# Editing a nanobody against a Pseudomonas TonB family protein

The target was a TonB family C-terminal domain-containing protein from Pseudomonas.

Target sequence: MFDRYVSPAYPSALRGGRLFASVRVNYDIHHDGSVSGIRVTEQTDQKSANAVLSAVKRWRFKPWEVTEGMPATIGESVHFVFDQERRERRLRMVISWVRRGEV

Starting nanobody, numbered sequentially: EVQLVESGGGLVQPGGSLRLSCAASGFTFSSYSMAWFRQAPGKEREFVAESQSDGTEAYGASVVGRFTMSRDDSKNTVYLQMNSLRAEDTAVYYCAAGRSPGFRGNFDYWGQGTLVTVSS

The two are predicted to dock like this:
Amino acid sequence: MFDRYVSPAYPSALRGGRLFASVRVNYDIHHDGSVSGIRVTEQTDQKSANAVLSAVKRWRFKPWEVTEGMPATIGESVHFVFDQERRERRLRMVISWVRRGEV
Amino acid sequence: EVQLVESGGGLVQPGGSLRLSCAASGFTFSSYSMAWFRQAPGKEREFVAESQSDGTEAYGASVVGRFTMSRDDSKNTVYLQMNSLRAEDTAVYYCAAGRSPGFRGNFDYWGQGTLVTVSS
Repeated sequence: MFDRYVSPAYPSALRGGRLFASVRVNYDIHHDGSVSGIRVTEQTDQKSANAVLSAVKRWRFKPWEVTEGMPATIGESVHFVFDQERRERRLRMVISWVRRGEV
Repeated sequence: EVQLVESGGGLVQPGGSLRLSCAASGFTFSSYSMAWFRQAPGKEREFVAESQSDGTEAYGASVVGRFTMSRDDSKNTVYLQMNSLRAEDTAVYYCAAGRSPGFRGNFDYWGQGTLVTVSS
């Protein structure tokens, strides 16, 4: 559960035709809600990766207590796909995530 | 004082279409991100779509290309156009509103939900 979410800035480098961008990022969520270990694992281009990294660096999650069933750190992967349809002037992103488990 | 009221749910055949509406009141609509979530029986609530206050649209991978969200700020209403419906789209659909986008369900206000059943 997010305590603070910042949306990526739409990559301006995606201007032109039916181009799209994709960025996958791994990160670790600590039990105090902080985020670390942020790494891009897949990207179409550096400008899009920078936009996603800038956002993920500012993410915060609701803290939790560490117990036998609640680890101190959880890994996650998020995948952003950015799409721009020039004729319709739409800014679109597709978001999916996968929990990587205890880290 | 804040109210989100969903409507437009019902029974539809696979491959069919439905349009959901969510009427909002009690806040400055244009400043809020609006979203749709769904929950199937026995499952966790799933992100469906979001219309951010800056006009950016976000979709979950399971619905992209089939569902389209729109908003009408003059009517304080958001819509979810659902096309090419499948049995796995059967769920209660919830409208949500928040000052920050939150695809993992971090929204301030929630509606009561409207049931969509996709069945032959």

Every structure and binding outcome here was predicted by computation, not measured.

## The CDR2 and CDR3 loops

The first design, Q52T+P101K, was predicted to underperform the starting baseline. The binder's Gln52 in CDR2 had grazed target Ser7 and Met93, while Pro101 in CDR3 had rested on target Tyr5. The variant could not be placed reliably, and neither edit could be blamed alone.

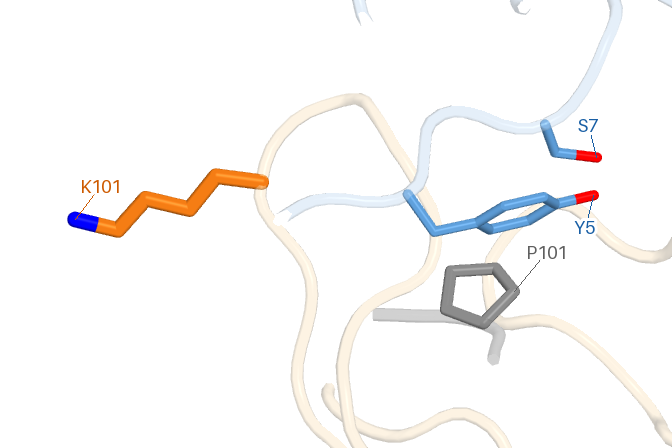
P101K overlaid on the earlier pose near target Tyr5 and Ser7, with the old side chain gray, the new one orange and target residues blue. Each close-up shows one of several predicted models, with close polar atoms joined by dashes; the text goes by what most predictions agree on, which may be fewer bonds.

P101I+F103Y probably made no real difference to predicted affinity and was not kept. Binder Phe103 had lain against target Phe2, Tyr5, Ile95 and Trp97. In a shifted pose, Tyr103 met target Arg58 instead, and Ile101 had no steady partner. New contacts, from binder Phe47 to target Trp97 and binder Glu50 to target Ser7, may have compensated.

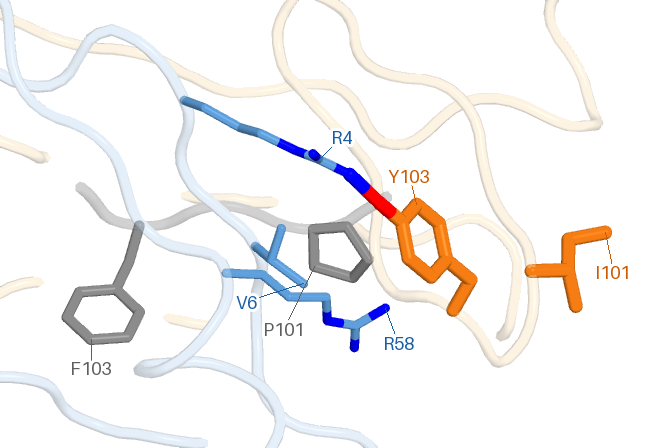
P101I+F103Y near target Arg4, Val6 and Arg58, with the old binder overlaid on the new pose.

## The CDR2 strand

With E57Y in place, the binder was predicted to bind far worse. Its Glu57 had made backbone hydrogen bonds with target Leu91 and Met93, as paired strands do. Tyrosine can make the same bonds, so these contacts did not explain why no dependable pose emerged.

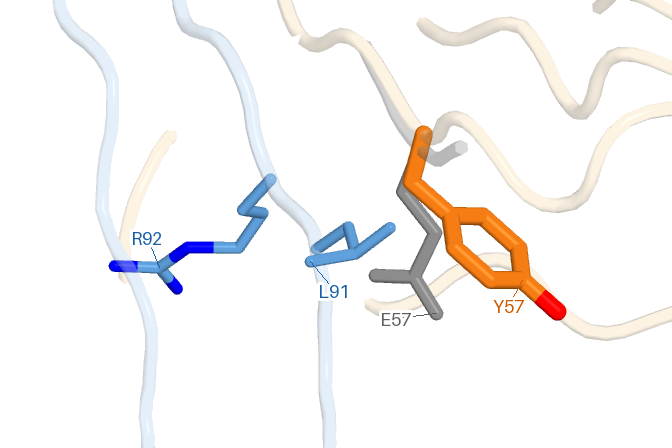
E57Y overlaid on the earlier pose beside target Leu91 and Arg92.

A58L fell far below the baseline in the predictions. Binder Ala58 had nestled against target Met93 and Ile95, whereas the leucine variant found no convincing placement. The space there may have been too tight for a larger, branched side chain.

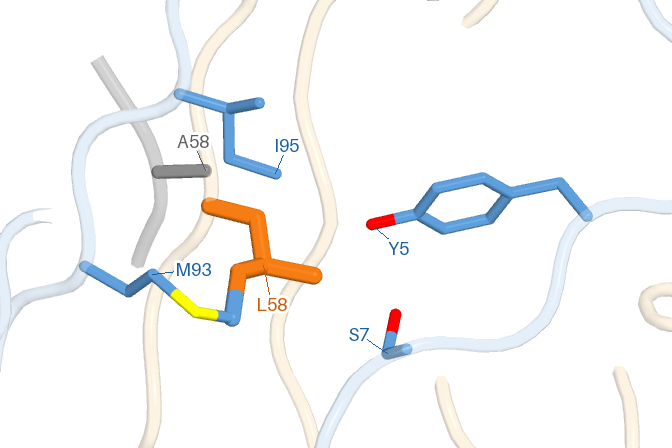
A58L among target Tyr5, Ser7, Met93 and Ile95.

The read on E57L was a probable loss in predicted affinity. The backbone pairing with target Leu91 and Met93 gave way to an uncertain pose. Leucine removed a negative charge, but the contacts did not show whether that mattered.

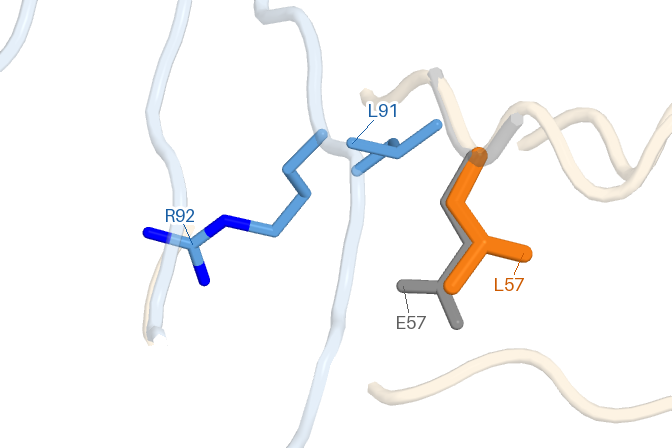
E57L overlaid on the earlier pose beside target Leu91 and Arg92.

Carrying E57W+Y59I, the modelled binder plausibly bound worse. Both edits fell in the paired strand, where binder Tyr59 had leaned on target Arg92 and bonded to the backbone of Met93 and Ile95. No trustworthy pose resulted, and the two effects could not be separated.

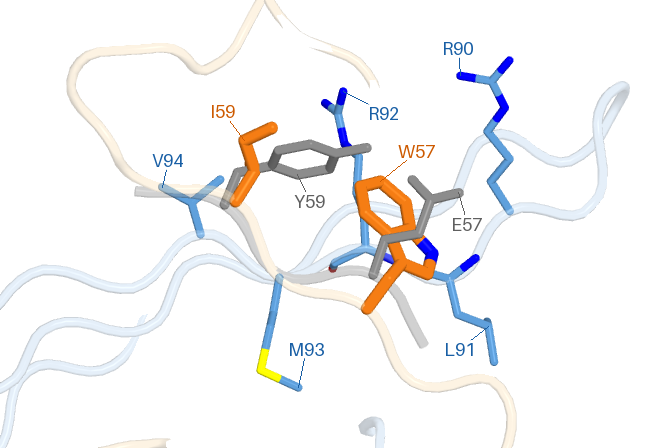
E57W+Y59I overlaid on the earlier pose along target Arg90 to Val94.

G55D was predicted to outperform the baseline and was carried forward. Like the glycine before it, binder Asp55 only brushed target Leu91, and binder Ala58 lost its contact with target Ile95. The contacts left the gain unexplained, although a negative charge might have suited this arginine-rich stretch of the target.

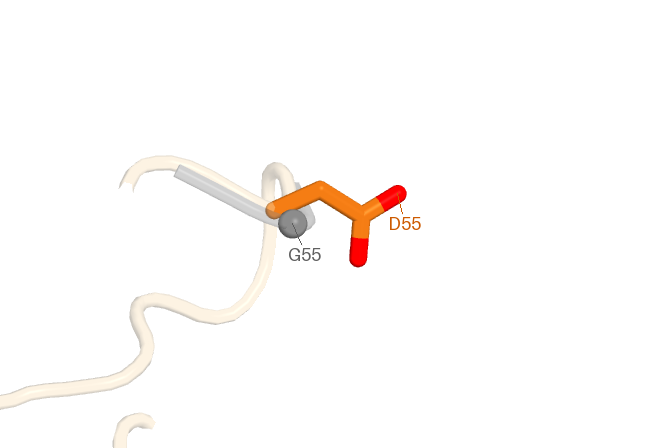
G55D, with the old binder overlaid on the new pose and no target residue close enough to draw.

E57Y, now made alongside Asp55, gave a probable gain in predicted affinity and joined the baseline. Binder Glu57 had by then formed a salt bridge with target Arg90. Tyr57 packed against that arginine instead and kept the backbone pairing. As the pose shifted, binder Asp55 gained a backbone bond to target Leu91, binder Tyr59 a hydrogen bond to target Arg90, and binder Val64 a contact with target Arg92, while binder Phe47 left target Ile95. The same edit had fared far worse alongside Gly55, so its value depended on its neighbor.

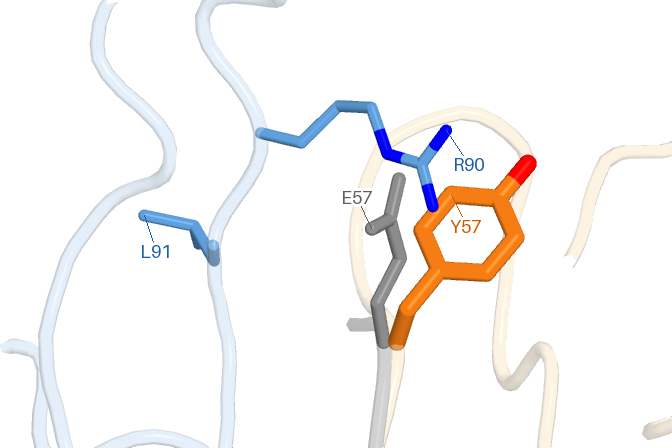
E57Y beside target Arg90 and Leu91, with the old binder overlaid on the new pose.

## CDR3 and the flanks of CDR2

With D55N+F103Y, the binder was expected to bind far worse. Its Asp55 had paired with the backbone of target Leu91, and its Phe103 had rested on target Arg58. The variant had no reliable pose. Losing the charge at position 55 was a possible cause, but this design did not isolate it.

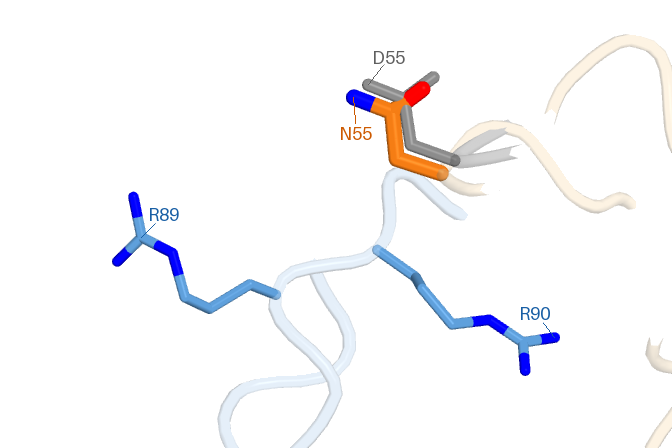
D55N overlaid on the earlier pose near target Arg89 and Arg90.

E50M+F103Q underperformed the baseline in the computation. Binder position 50 traded a hydrogen bond to target Ser7 for packing on target Tyr5, while position 103 left target Arg58 and merely skimmed Arg4. A new backbone bond from binder Gly105 to target Tyr5 apparently did not make up the difference.

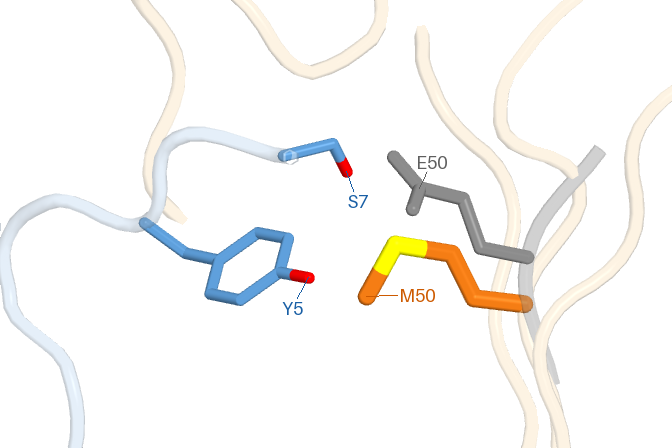
E50M beside target Tyr5 and Ser7.

The read on R104K+G105D was a probable large loss in predicted affinity. Binder Arg104 had lacked a steady partner, and Gly105 had lightly touched target Tyr5 and Val6. The variant could not be placed with confidence. Aspartate may have crowded the site or resisted a bend that glycine allowed, though neither edit was tested alone.

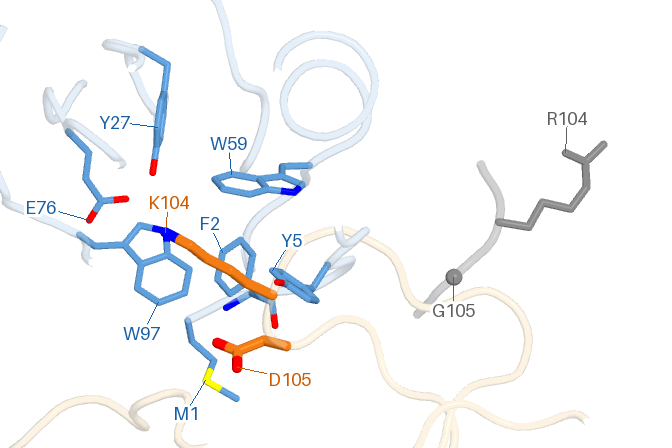
R104K+G105D overlaid on the earlier pose, with target residues including Phe2, Tyr5, Glu76 and Trp97.

With E50M+F103D in place, the modelled binder plausibly bound worse. The hydrogen bond to target Ser7 and the packing on target Arg58 gave way to glancing contacts around target Arg4 and Tyr5. Both Met50 designs thus hinted that Glu50 was useful, but both had also changed position 103.

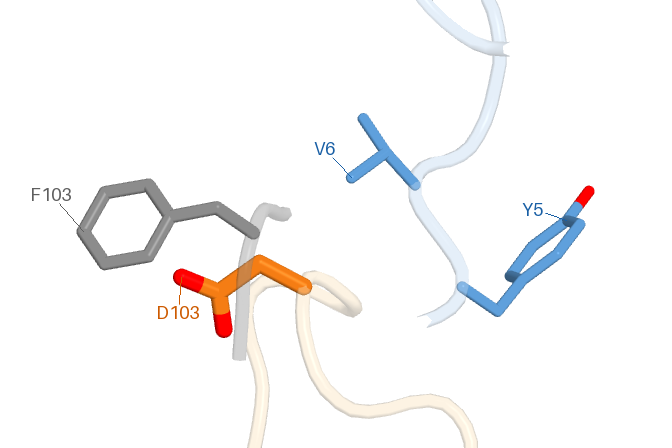
F103D near target Tyr5 and Val6, with the old binder overlaid on the new pose.

Y57E+F103L was predicted to trail the baseline by a wide margin. Binder Glu57 kept the backbone pairing but not the packing on target Arg90, and Leu103 found no lasting contact. The pose shifted, and binder Glu50, Asp55 and Tyr59 lost their hydrogen bonds to target Ser7, Leu91 and Arg90, respectively. This fitted a role for Tyr57 in setting the pose, although Leu103 may have contributed.

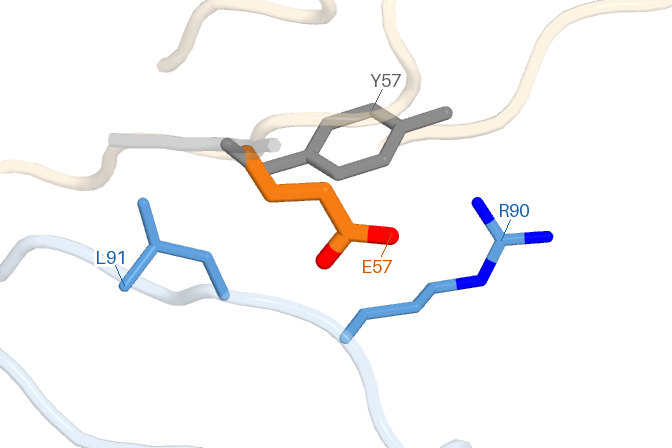
Y57E beside target Arg90 and Leu91.

Y59L probably cost predicted affinity. Binder Leu59 preserved the backbone bonds but lost tyrosine's hydrogen bond to target Arg90 and its packing on Arg92. The pose moved, separating binder Glu50 from target Ser7. New contacts, including a salt bridge from binder Asp55 to target Arg15, seemed unable to replace what the ring and hydroxyl had supplied.

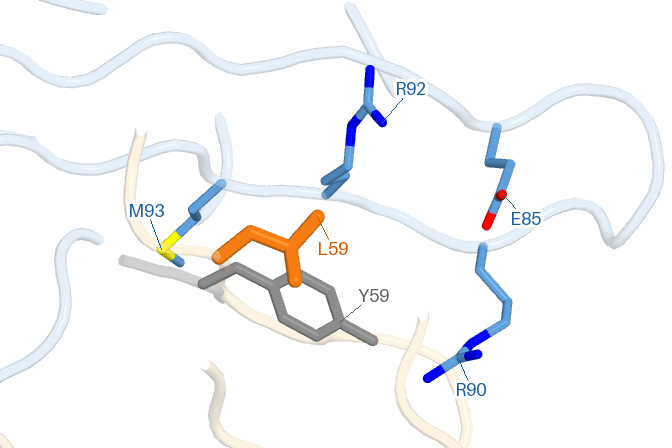
Y59L among target Glu85, Arg90, Arg92 and Met93.

## CDR3 and the target's N-terminal region

With F103Y+R104G, the modelled binder plausibly bound better, and both edits entered the baseline. Its Tyr103 touched target Arg58 more lightly than phenylalanine had, and Gly104 grazed target Arg4 and Arg58. Elsewhere, binder Glu44 and Asn106 gained hydrogen bonds to the backbone of target Met1 and Tyr5, respectively, and binder Phe47 regained target Ile95. Removing an unpartnered arginine near target arginines may have eased repulsion, but that edit was not isolated.

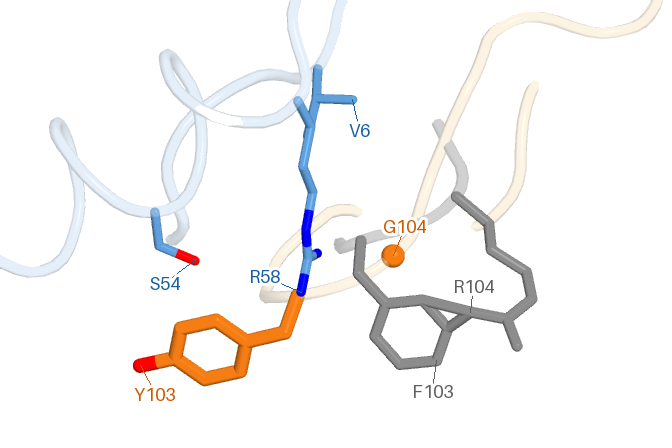
F103Y+R104G near target Val6, Ser54 and Arg58.

Y103M+N106G outperformed the baseline in the predictions and replaced it. Binder Met103 held no steady contact, and Gly106 gave up asparagine's packing on target Arg4 and bond to target Tyr5. However, binder Pro101 now settled against target Pro8 and Ala9, and its backbone bonded to target Arg58. A more flexible loop may have allowed this fit.

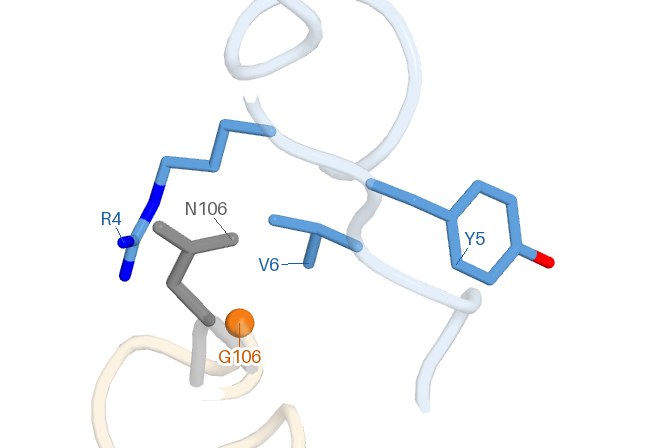
N106G beside target Arg4, Tyr5 and Val6.

The read on D55S was a probable loss in predicted affinity. In this baseline, binder Asp55 had formed a salt bridge with target Arg15. Serine kept the backbone bond to target Leu91 but lost the bridge, and binder Thr56 lost its hydrogen bond to the same arginine. Aspartate had now fared better than glycine, serine and, in a paired edit, asparagine, suggesting that its charge mattered.

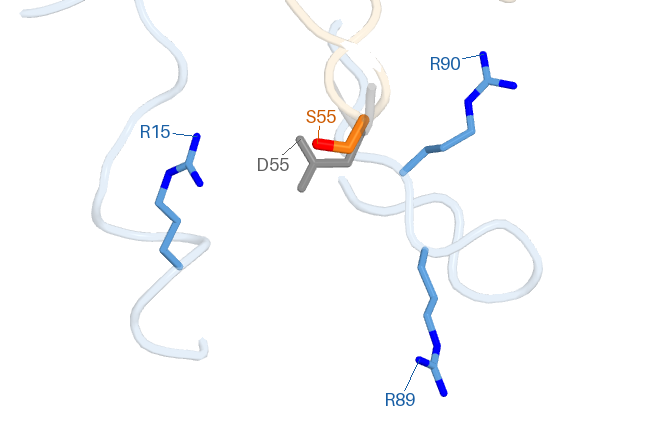
D55S near target Arg15, Arg89 and Arg90.

With M103Y in place, the binder was expected to bind about the same, so Met103 stayed. Neither side chain engaged the target consistently. This pointed to N106G as the likely source of the gain from Y103M+N106G.

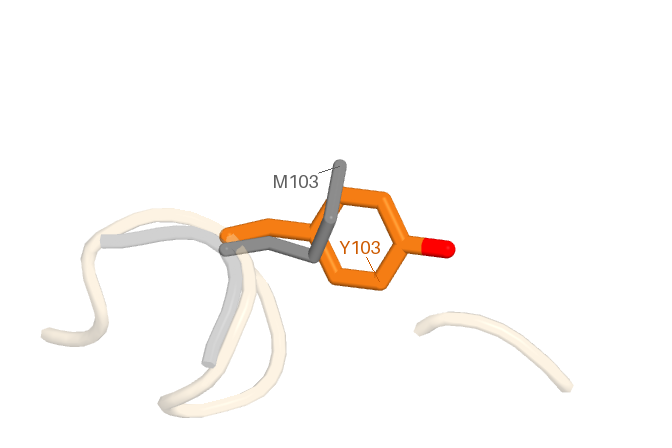
M103Y, with no target residue close enough to draw.

## The whole interface

The best design carried G55D+E57Y+F103M+R104G+N106G. It was predicted to bind far better than the starting nanobody, with a confidently modelled interface.

Final sequence: EVQLVESGGGLVQPGGSLRLSCAASGFTFSSYSMAWFRQAPGKEREFVAESQSDDTYAYGASVVGRFTMSRDDSKNTVYLQMNSLRAEDTAVYYCAAGRSPGMGGGFDYWGQGTLVTVSS

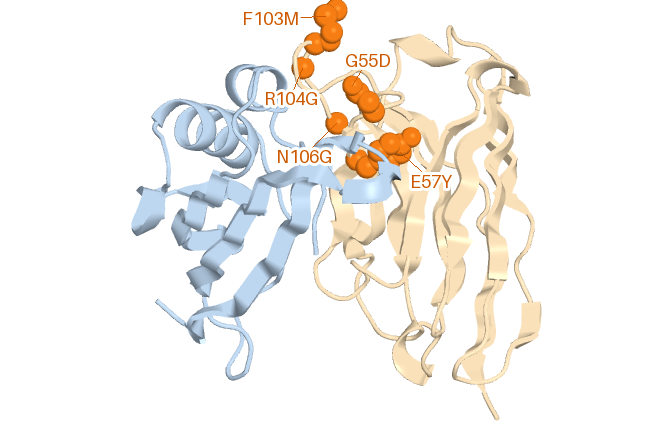
The final complex, with the target pale blue, the binder pale orange and side chains that differ from the start as orange spheres.

The predictions favored a binder that paired its backbone at positions 55, 57, 59 and 61 with the target strand from Leu91 to Ile95. Along that stretch they preferred an acid at 55 for target Arg15, a small residue at 58 against target Met93, and tyrosines at 57 and 59 against target Arg90 and Arg92. Tyr57 helped only once Asp55 was present.

Around this core, the binder's framework rings Phe37 and Phe47 covered target Tyr5, and a hydrogen-bonding side chain at 50 appeared to suit target Ser7. In CDR3, the predictions favored a glycine-rich loop that laid Pro101 against target Ser7 to Ala9 and offered its backbone to target Arg4 and Arg58, with binder Asp108 forming a salt bridge to that Arg4. Position 103 accepted methionine or tyrosine about equally.

The edits to avoid were leucine at binder positions 57, 58 or 59 and removal of the charge at 55. Less certainly, since they came only in paired edits, the predictions also disfavored methionine at 50, lysine at 101 and aspartate at 105.